Interviewer: The target is a subtilase-type protease inhibitor from Streptomycetaceae.

Its sequence is: MKTLHMVAATTLILLAAQAPALGQGVVPDPNPGLQLTVAARDGSWARSAGLACDPFPHGSHPLAVPACTALSAANGDFDALPGQPGVCRDPYQPVAVSARGEFHGHPVDWRKKFANLCVLKAATGPVFAFARG

The starting minibinder is: NIYEEIKEEVLERLEEILKEYGLKNHVLENGVIVYIKDSIYEFDVSFEDGKLRLDLFDWDKGDDSTSIFIPLPRGEEKDYEKIKKAVEKLIAQN

Folding the sequences together gives this model.
Amino acid sequence: MKTLHMVAATTLILLAAQAPALGQGVVPDPNPGLQLTVAARDGSWARSAGLACDPFPHGSHPLAVPACTALSAANGDFDALPGQPGVCRDPYQPVAVSARGEFHGHPVDWRKKFANLCVLKAATGPVFAFARG
Amino acid sequence: NIYEEIKEEVLERLEEILKEYGLKNHVLENGVIVYIKDSIYEFDVSFEDGKLRLDLFDWDKGDDSTSIFIPLPRGEEKDYEKIKKAVEKLIAQN
């Protein structure tokens, strides 16, 4: 008789499997994280990516994990990003760059100009790597 | 979901408005870049208190933000008239 009551505990596990689907958490967070944008000054193209680092790296950014790692290393200071060393010999094709939103709950409103995408990548590493290279 | 639906509608209407003024633009995931002469402006989409918030700022200066709120589930023509007036003001400034 006692072994039959232990089988009933398995039924409770099946009810837990019918609990709210994890897919209901697919509702987009309307304002999480950062909107990152790169635009050619000549108007020929622009690209953007959403990047959220809380509670974990996510968003439309194709390299969200390394981008969040770089931002954490700089304590959210875009001017302090570790970048990548190198010499840029590319033509002058200036880009305008922006970051707007929040990082670790702190507001971000940052804009900068770069001589080309090579200089941008050298200064910012993976953070703006979604732009045409 | 309703946030993505209103965002898509607003971005489409904004693109139409900018084209009516003959302005070069790029539609992005959460905004629109617009070029007026040598200046770059952005309409930036976010959400606040159950409304779509549309911010307009100058990429070069960074502190000229103007906010337009569009109620869910969709905006009315009066909301889009505010956008047209903001665009006309940018054109007049350049």

The structures and binding effects described here, however plausible, are computed predictions, not measurements. What does S46N do in the first trial?

Designer: Predicted affinity is essentially unchanged. Binder Ser46, in strand 3, only grazes target Asn31, and asparagine makes no lasting contact, so there seems little to lose. The start remains the baseline, the best design so far, on which each new trial is built.

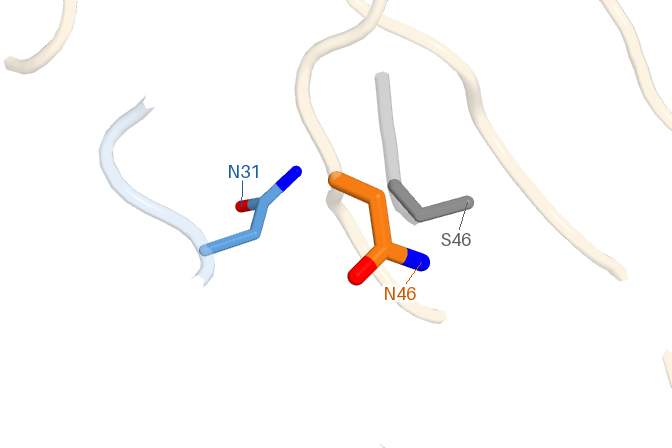
S46N beside target Asn31, with the old side chain gray, the new one orange and target residues blue. Dashes in these pictures mark polar contacts in a single prediction; the text goes by what most predictions agree on, which may be fewer bonds.

Interviewer: What about E48K, on the same strand?

Designer: It gives a better predicted binder and becomes the baseline. Binder Glu48 brushes target Asn31, whereas lysine brushes target Asp29. Both contacts are faint, so the benefit may be electrostatic: a positive charge replaces a negative one near an acidic residue.

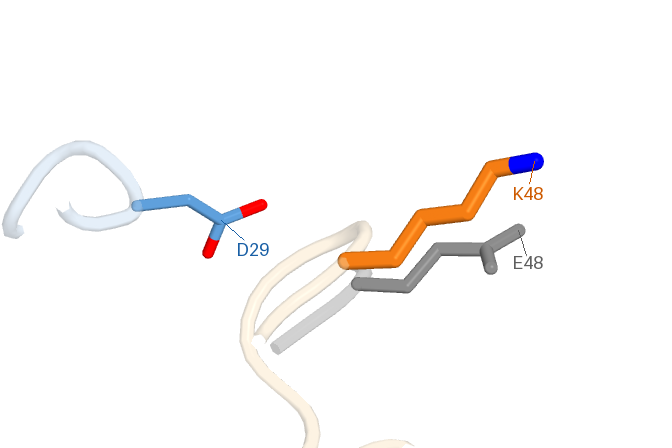
E48K with target Asp29.

Interviewer: How does D38M fare?

Designer: Predicted affinity is lower, so Asp38 stays. This binder loop residue lies at the edge of contact with target Arg41. Methionine has a backbone hydrogen bond to that arginine, but removing a negative charge near it plausibly costs more.

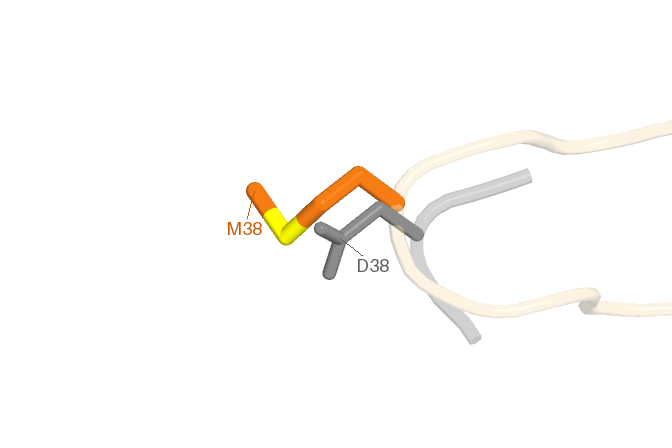
D38M, with no target residue near enough to draw.

Interviewer: And G31A, in strand 2?

Designer: The modelled interface is no better or worse, and the baseline stands. Binder Gly31 skims target Gln35, while alanine has no steady partner. A backbone hydrogen bond appears between binder Asp58 and target Arg111, without a net benefit.

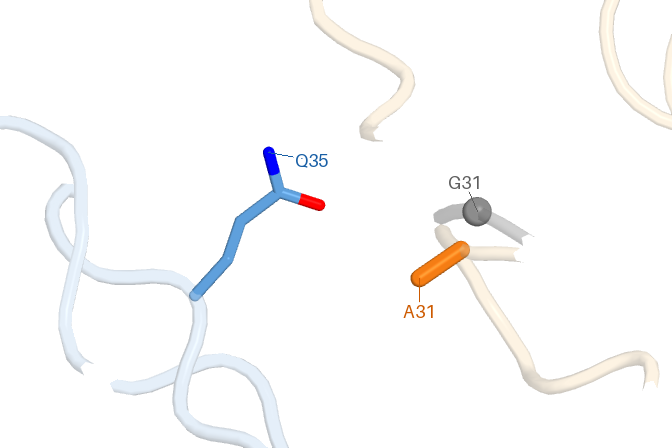
G31A with target Gln35.

Interviewer: What happens with Y35W?

Designer: Predicted affinity holds level, so tyrosine stays. Binder Tyr35, in strand 2, hydrogen-bonds to the backbone of target Ala40 and rests on Gly43. Tryptophan does both, and adds packing on target Ala39 and a bond to the Arg41 backbone. Elsewhere, hydrogen bonds appear while some packing on target Pro30 and Thr37 is lost, so the changes may cancel.

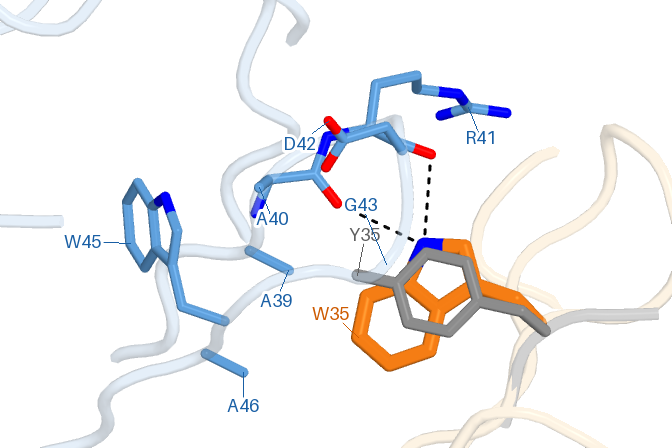
Y35W with target Ala39 through Gly43, Trp45 and Ala46.

Interviewer: What does D49N do?

Designer: It makes an equivalent predicted binder and isn't kept. Binder Asp49, in a loop, has a backbone hydrogen bond to target Asp29, with their negative charges close together. Asparagine preserves the bond and removes the charge, suggesting that the repulsion costs little.

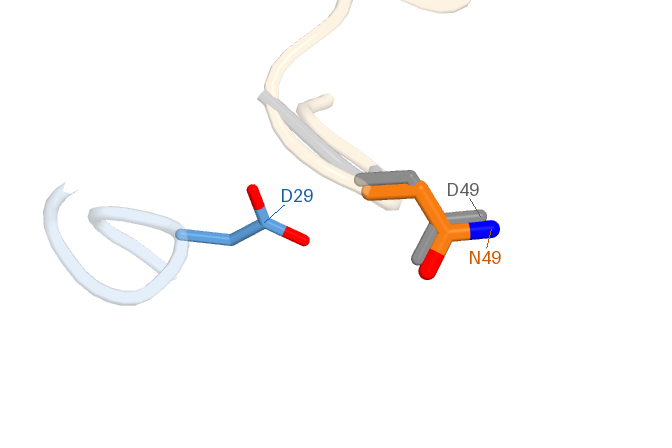
D49N with target Asp29.

Interviewer: And I40D, in strand 3?

Designer: Predicted affinity is far lower, and the mutation is dropped. Binder Ile40 lies against target Arg41. The variant cannot be placed reliably on the target, so its contacts are unknown. Aspartate might seem a natural partner for arginine, but arginine also has a hydrocarbon stem, and nonpolar packing may be what matters here.

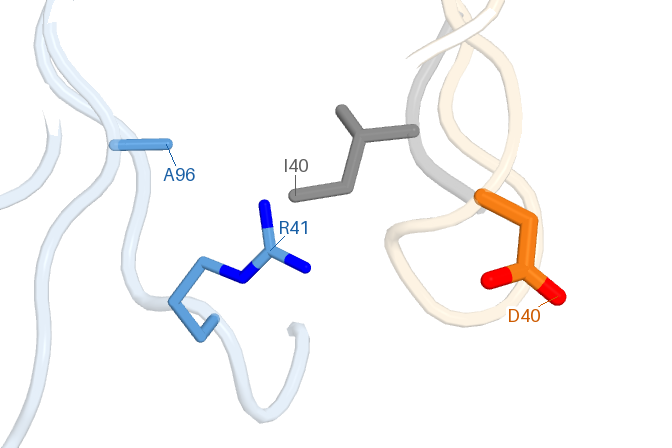
I40D laid onto the baseline's pose, with target Arg41 and Ala96.

Interviewer: How about N30R?

Designer: There is no real change in predicted affinity, and the baseline holds. Binder Asn30, in a loop, sits against target Gln35. Arginine does too, and adds a backbone hydrogen bond. Nearby, binder Leu28 and Ile33 shift packing partners, which looks more like rearrangement than gain.

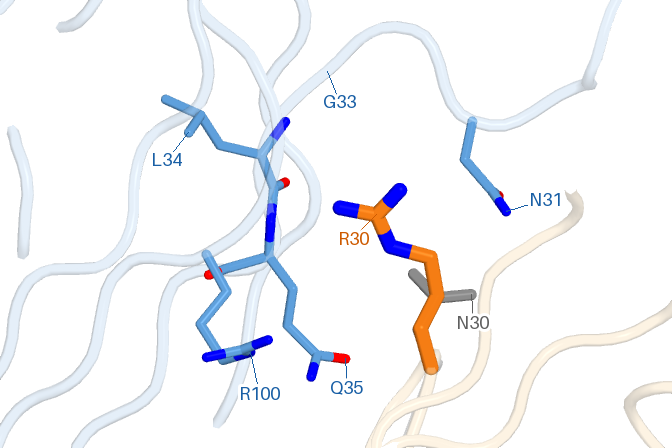
N30R with target Asn31, Gly33, Leu34, Gln35 and Arg100.

Interviewer: What comes of K24T and D55L together?

Designer: The variant is a comparable predicted binder, so neither is retained. At binder loop position 24, threonine leans on target Gly43 as lysine does. At position 55, in strand 4, aspartate and leucine both make only marginal contact with target Arg100 in this comparison.

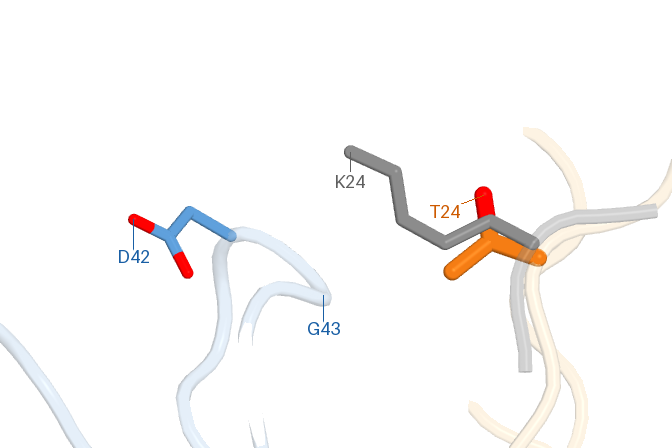
K24T with target Asp42 and Gly43.

Interviewer: And N25F with D63V?

Designer: Predicted affinity stays about the same, and the pair is set aside. Binder position 25, in strand 1, has no consistent target contact with either residue, and loop position 63 only grazes target Arg111. The added hydrophobic groups apparently find nothing to cover.

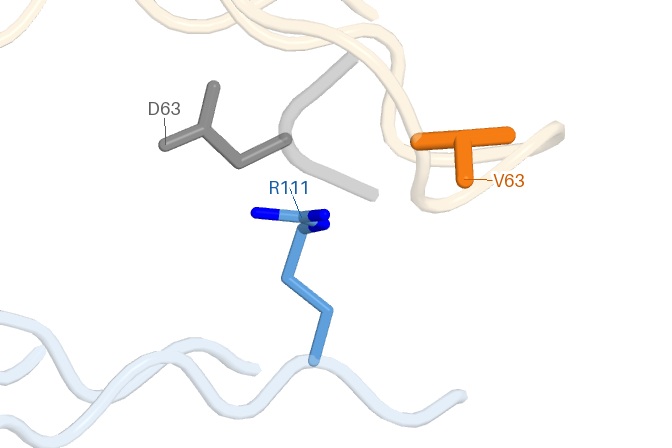
D63V with target Arg111, the old binder laid onto the new pose.

Interviewer: What about K24A with Y35E?

Designer: That is a much poorer predicted binder, and it is discarded. In the baseline, binder Lys24 and Tyr35 both touch target Gly43, and the tyrosine bonds to the target's Ala40 backbone. The variant has no dependable bound arrangement. Losing the ring is a plausible cause, but this trial cannot separate the mutations.

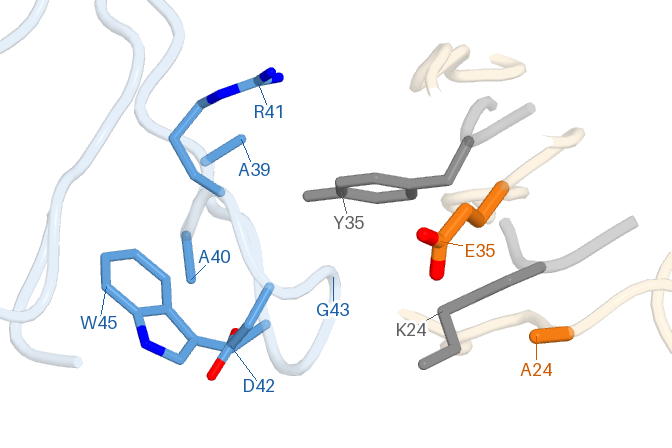
Y35E and K24A with target Ala39 through Gly43 and Trp45.

Interviewer: How do F47H and D55L fare?

Designer: The modelled interface deteriorates, so both are left behind. Binder Phe47, in strand 3, covers target Asp29 and Pro30. Histidine keeps only Pro30, and binder Tyr3 loses its packing on target Val27 and Pro30. Binder position 55 remains marginal to target Arg100. Since D55L is tolerated alongside K24T, the more polar ring is the likelier cause, though it isn't tested alone.

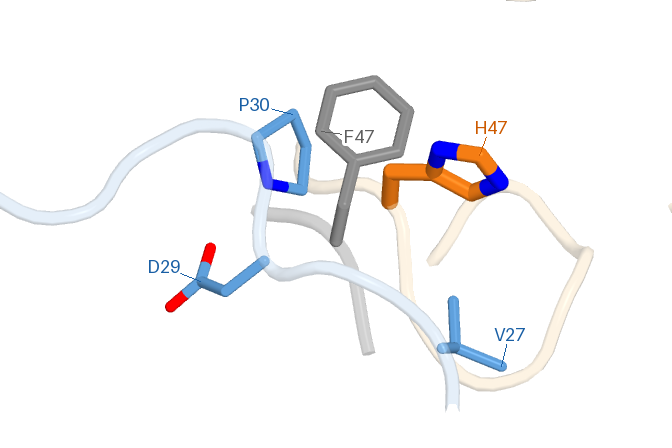
F47H with target Val27, Asp29 and Pro30.

Interviewer: And G50K?

Designer: Predicted affinity hardly moves, and glycine stays. Binder Gly50, in a loop, makes a backbone hydrogen bond to target Asp29, whereas lysine has no persistent contact. That bond appears dispensable.

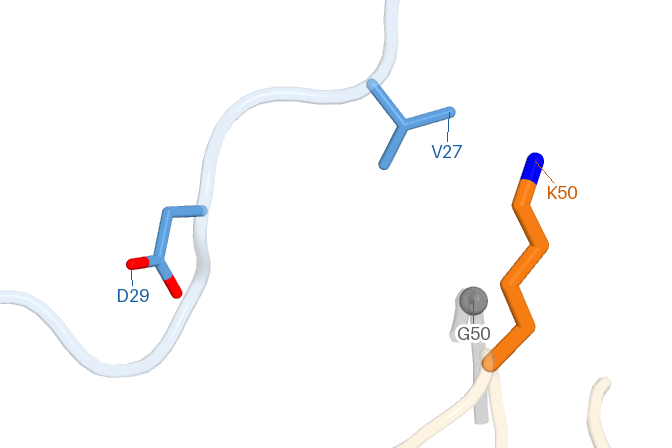
G50K with target Val27 and Asp29.

Interviewer: What does Y35Q do?

Designer: The modelled interface deteriorates sharply, so the baseline keeps Tyr35. Glutamine hydrogen-bonds to the backbone of target Arg41 and Gly43, but gives up the Ala40 bond and the packing on Gly43. Tryptophan is tolerated here, while glutamine and the glutamate-containing pair are not. I infer that this site needs an aromatic ring, which hydrogen bonds alone cannot replace.

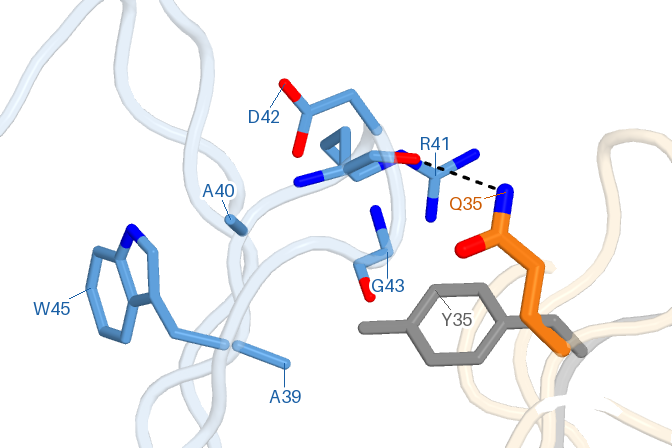
Y35Q with target Ala39 through Gly43 and Trp45.

Interviewer: What about I33V with E42Q?

Designer: Predicted affinity is higher, and both enter the baseline. In binder strand 2, Ile33 presses on target Thr37, while the smaller valine lightly touches Thr37, Ala39 and Ala46. In binder strand 3, Glu42 has only glancing contacts, but glutamine packs against target Thr37 and hydrogen-bonds to it. Binder Asp58 also gains a backbone bond to target Arg111. Valine may make room for an amide that suits the threonine's hydroxyl, but the credit belongs to the pair.

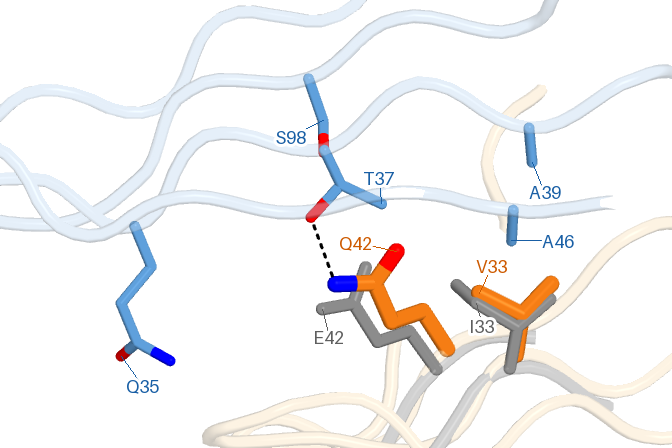
E42Q and I33V with target Gln35, Thr37, Ala39, Ala46 and Ser98.

Interviewer: And K61M?

Designer: It is neither a better nor a poorer predicted binder, and isn't adopted. Neither residue at this binder loop position holds a steady target contact in this comparison, which fits that result.

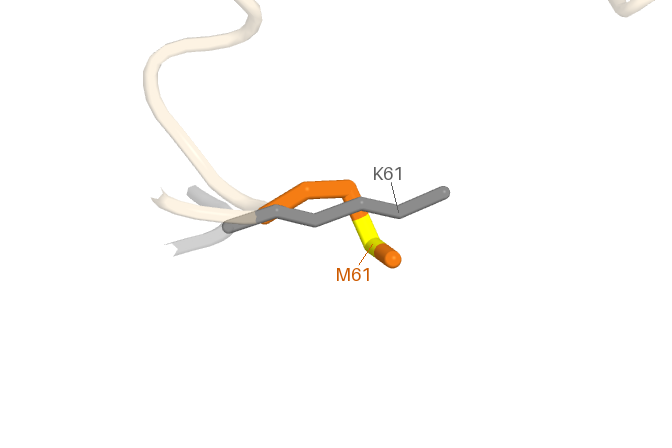
K61M, with no target residue near enough to draw.

Interviewer: What happens with L28T and V45H?

Designer: Predicted affinity is much lower, so the baseline stands. Binder Leu28, in strand 1, lies across target Ala46, Arg47 and Ser48. Threonine keeps those partners and adds a hydrogen bond to Ser48. Binder Val45, in strand 3, has no regular contact, while histidine gains a backbone bond to target Gln35, just as binder Asn30 loses one. These contacts don't explain so large a loss, and neither mutation can be singled out.

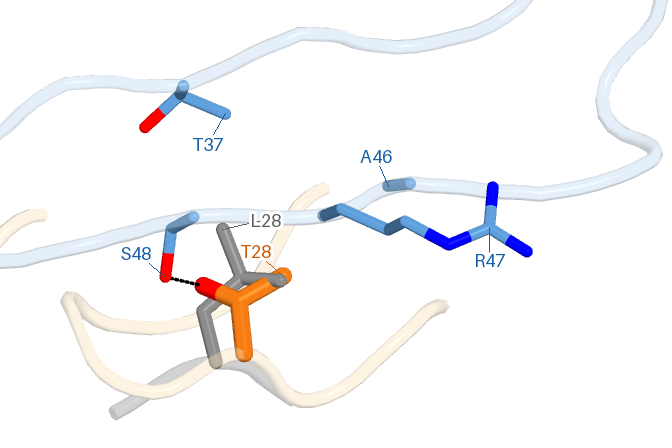
L28T with target Thr37, Ala46, Arg47 and Ser48.

Interviewer: How does W59F fare?

Designer: The modelled interface improves, and the mutation joins the baseline. Binder Trp59, in a loop, spreads over target Thr37, Ala39, Ala96, Val97, Ser98 and Arg111. Phenylalanine lets go of Ala39 and Arg111 and keeps the rest. The smaller ring may fit these strands more comfortably, though the contacts alone don't show why.

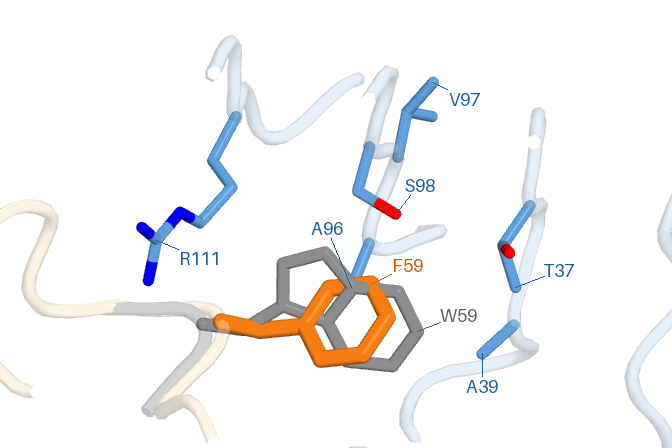
W59F with target Thr37, Ala39, Ala96, Val97, Ser98 and Arg111.

Interviewer: Which design is best overall?

Designer: The one carrying I33V, E42Q, E48K and W59F, a far better predicted binder than the start, with a confidently modelled interface.

Its sequence is: NIYEEIKEEVLERLEEILKEYGLKNHVLENGVVVYIKDSIYQFDVSFKDGKLRLDLFDFDKGDDSTSIFIPLPRGEEKDYEKIKKAVEKLIAQN

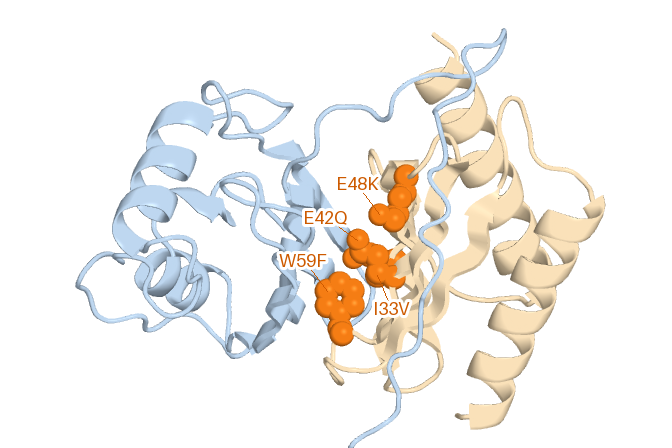
The whole final complex, target pale blue and binder pale orange, with side chains that differ from the start as orange spheres.

Interviewer: So what does this target want from a binder?

Designer: The predictions favor aromatic and aliphatic packing on its strands and loops. Binder position 35 needs a ring that can also hydrogen-bond, tyrosine or tryptophan, against the target's Ala40 to Gly43 stretch. Binder Ile40 suits target Arg41, and phenylalanine is preferred to tryptophan at binder position 59, over target Thr37 and Ala96 to Ser98. On the evidence of paired mutations, keep binder Phe47 on target Pro30, binder Leu28 on target Ala46 to Ser48, and binder Val33 with Gln42 near target Thr37.

For charge, they favor lysine at binder position 48, near target Asp29, and aspartate at binder position 38, near target Arg41. The final model also has salt bridges from binder Asp44 to target Arg100 and from binder Asp60 to target Arg41, plus bonds from binder His26 to the target backbone, though no trial tests these.

Avoid trading the main packing residues for polar ones, even when that adds hydrogen bonds or offers a complementary charge. Most substitutions at the fringe of the interface leave predicted affinity where it is.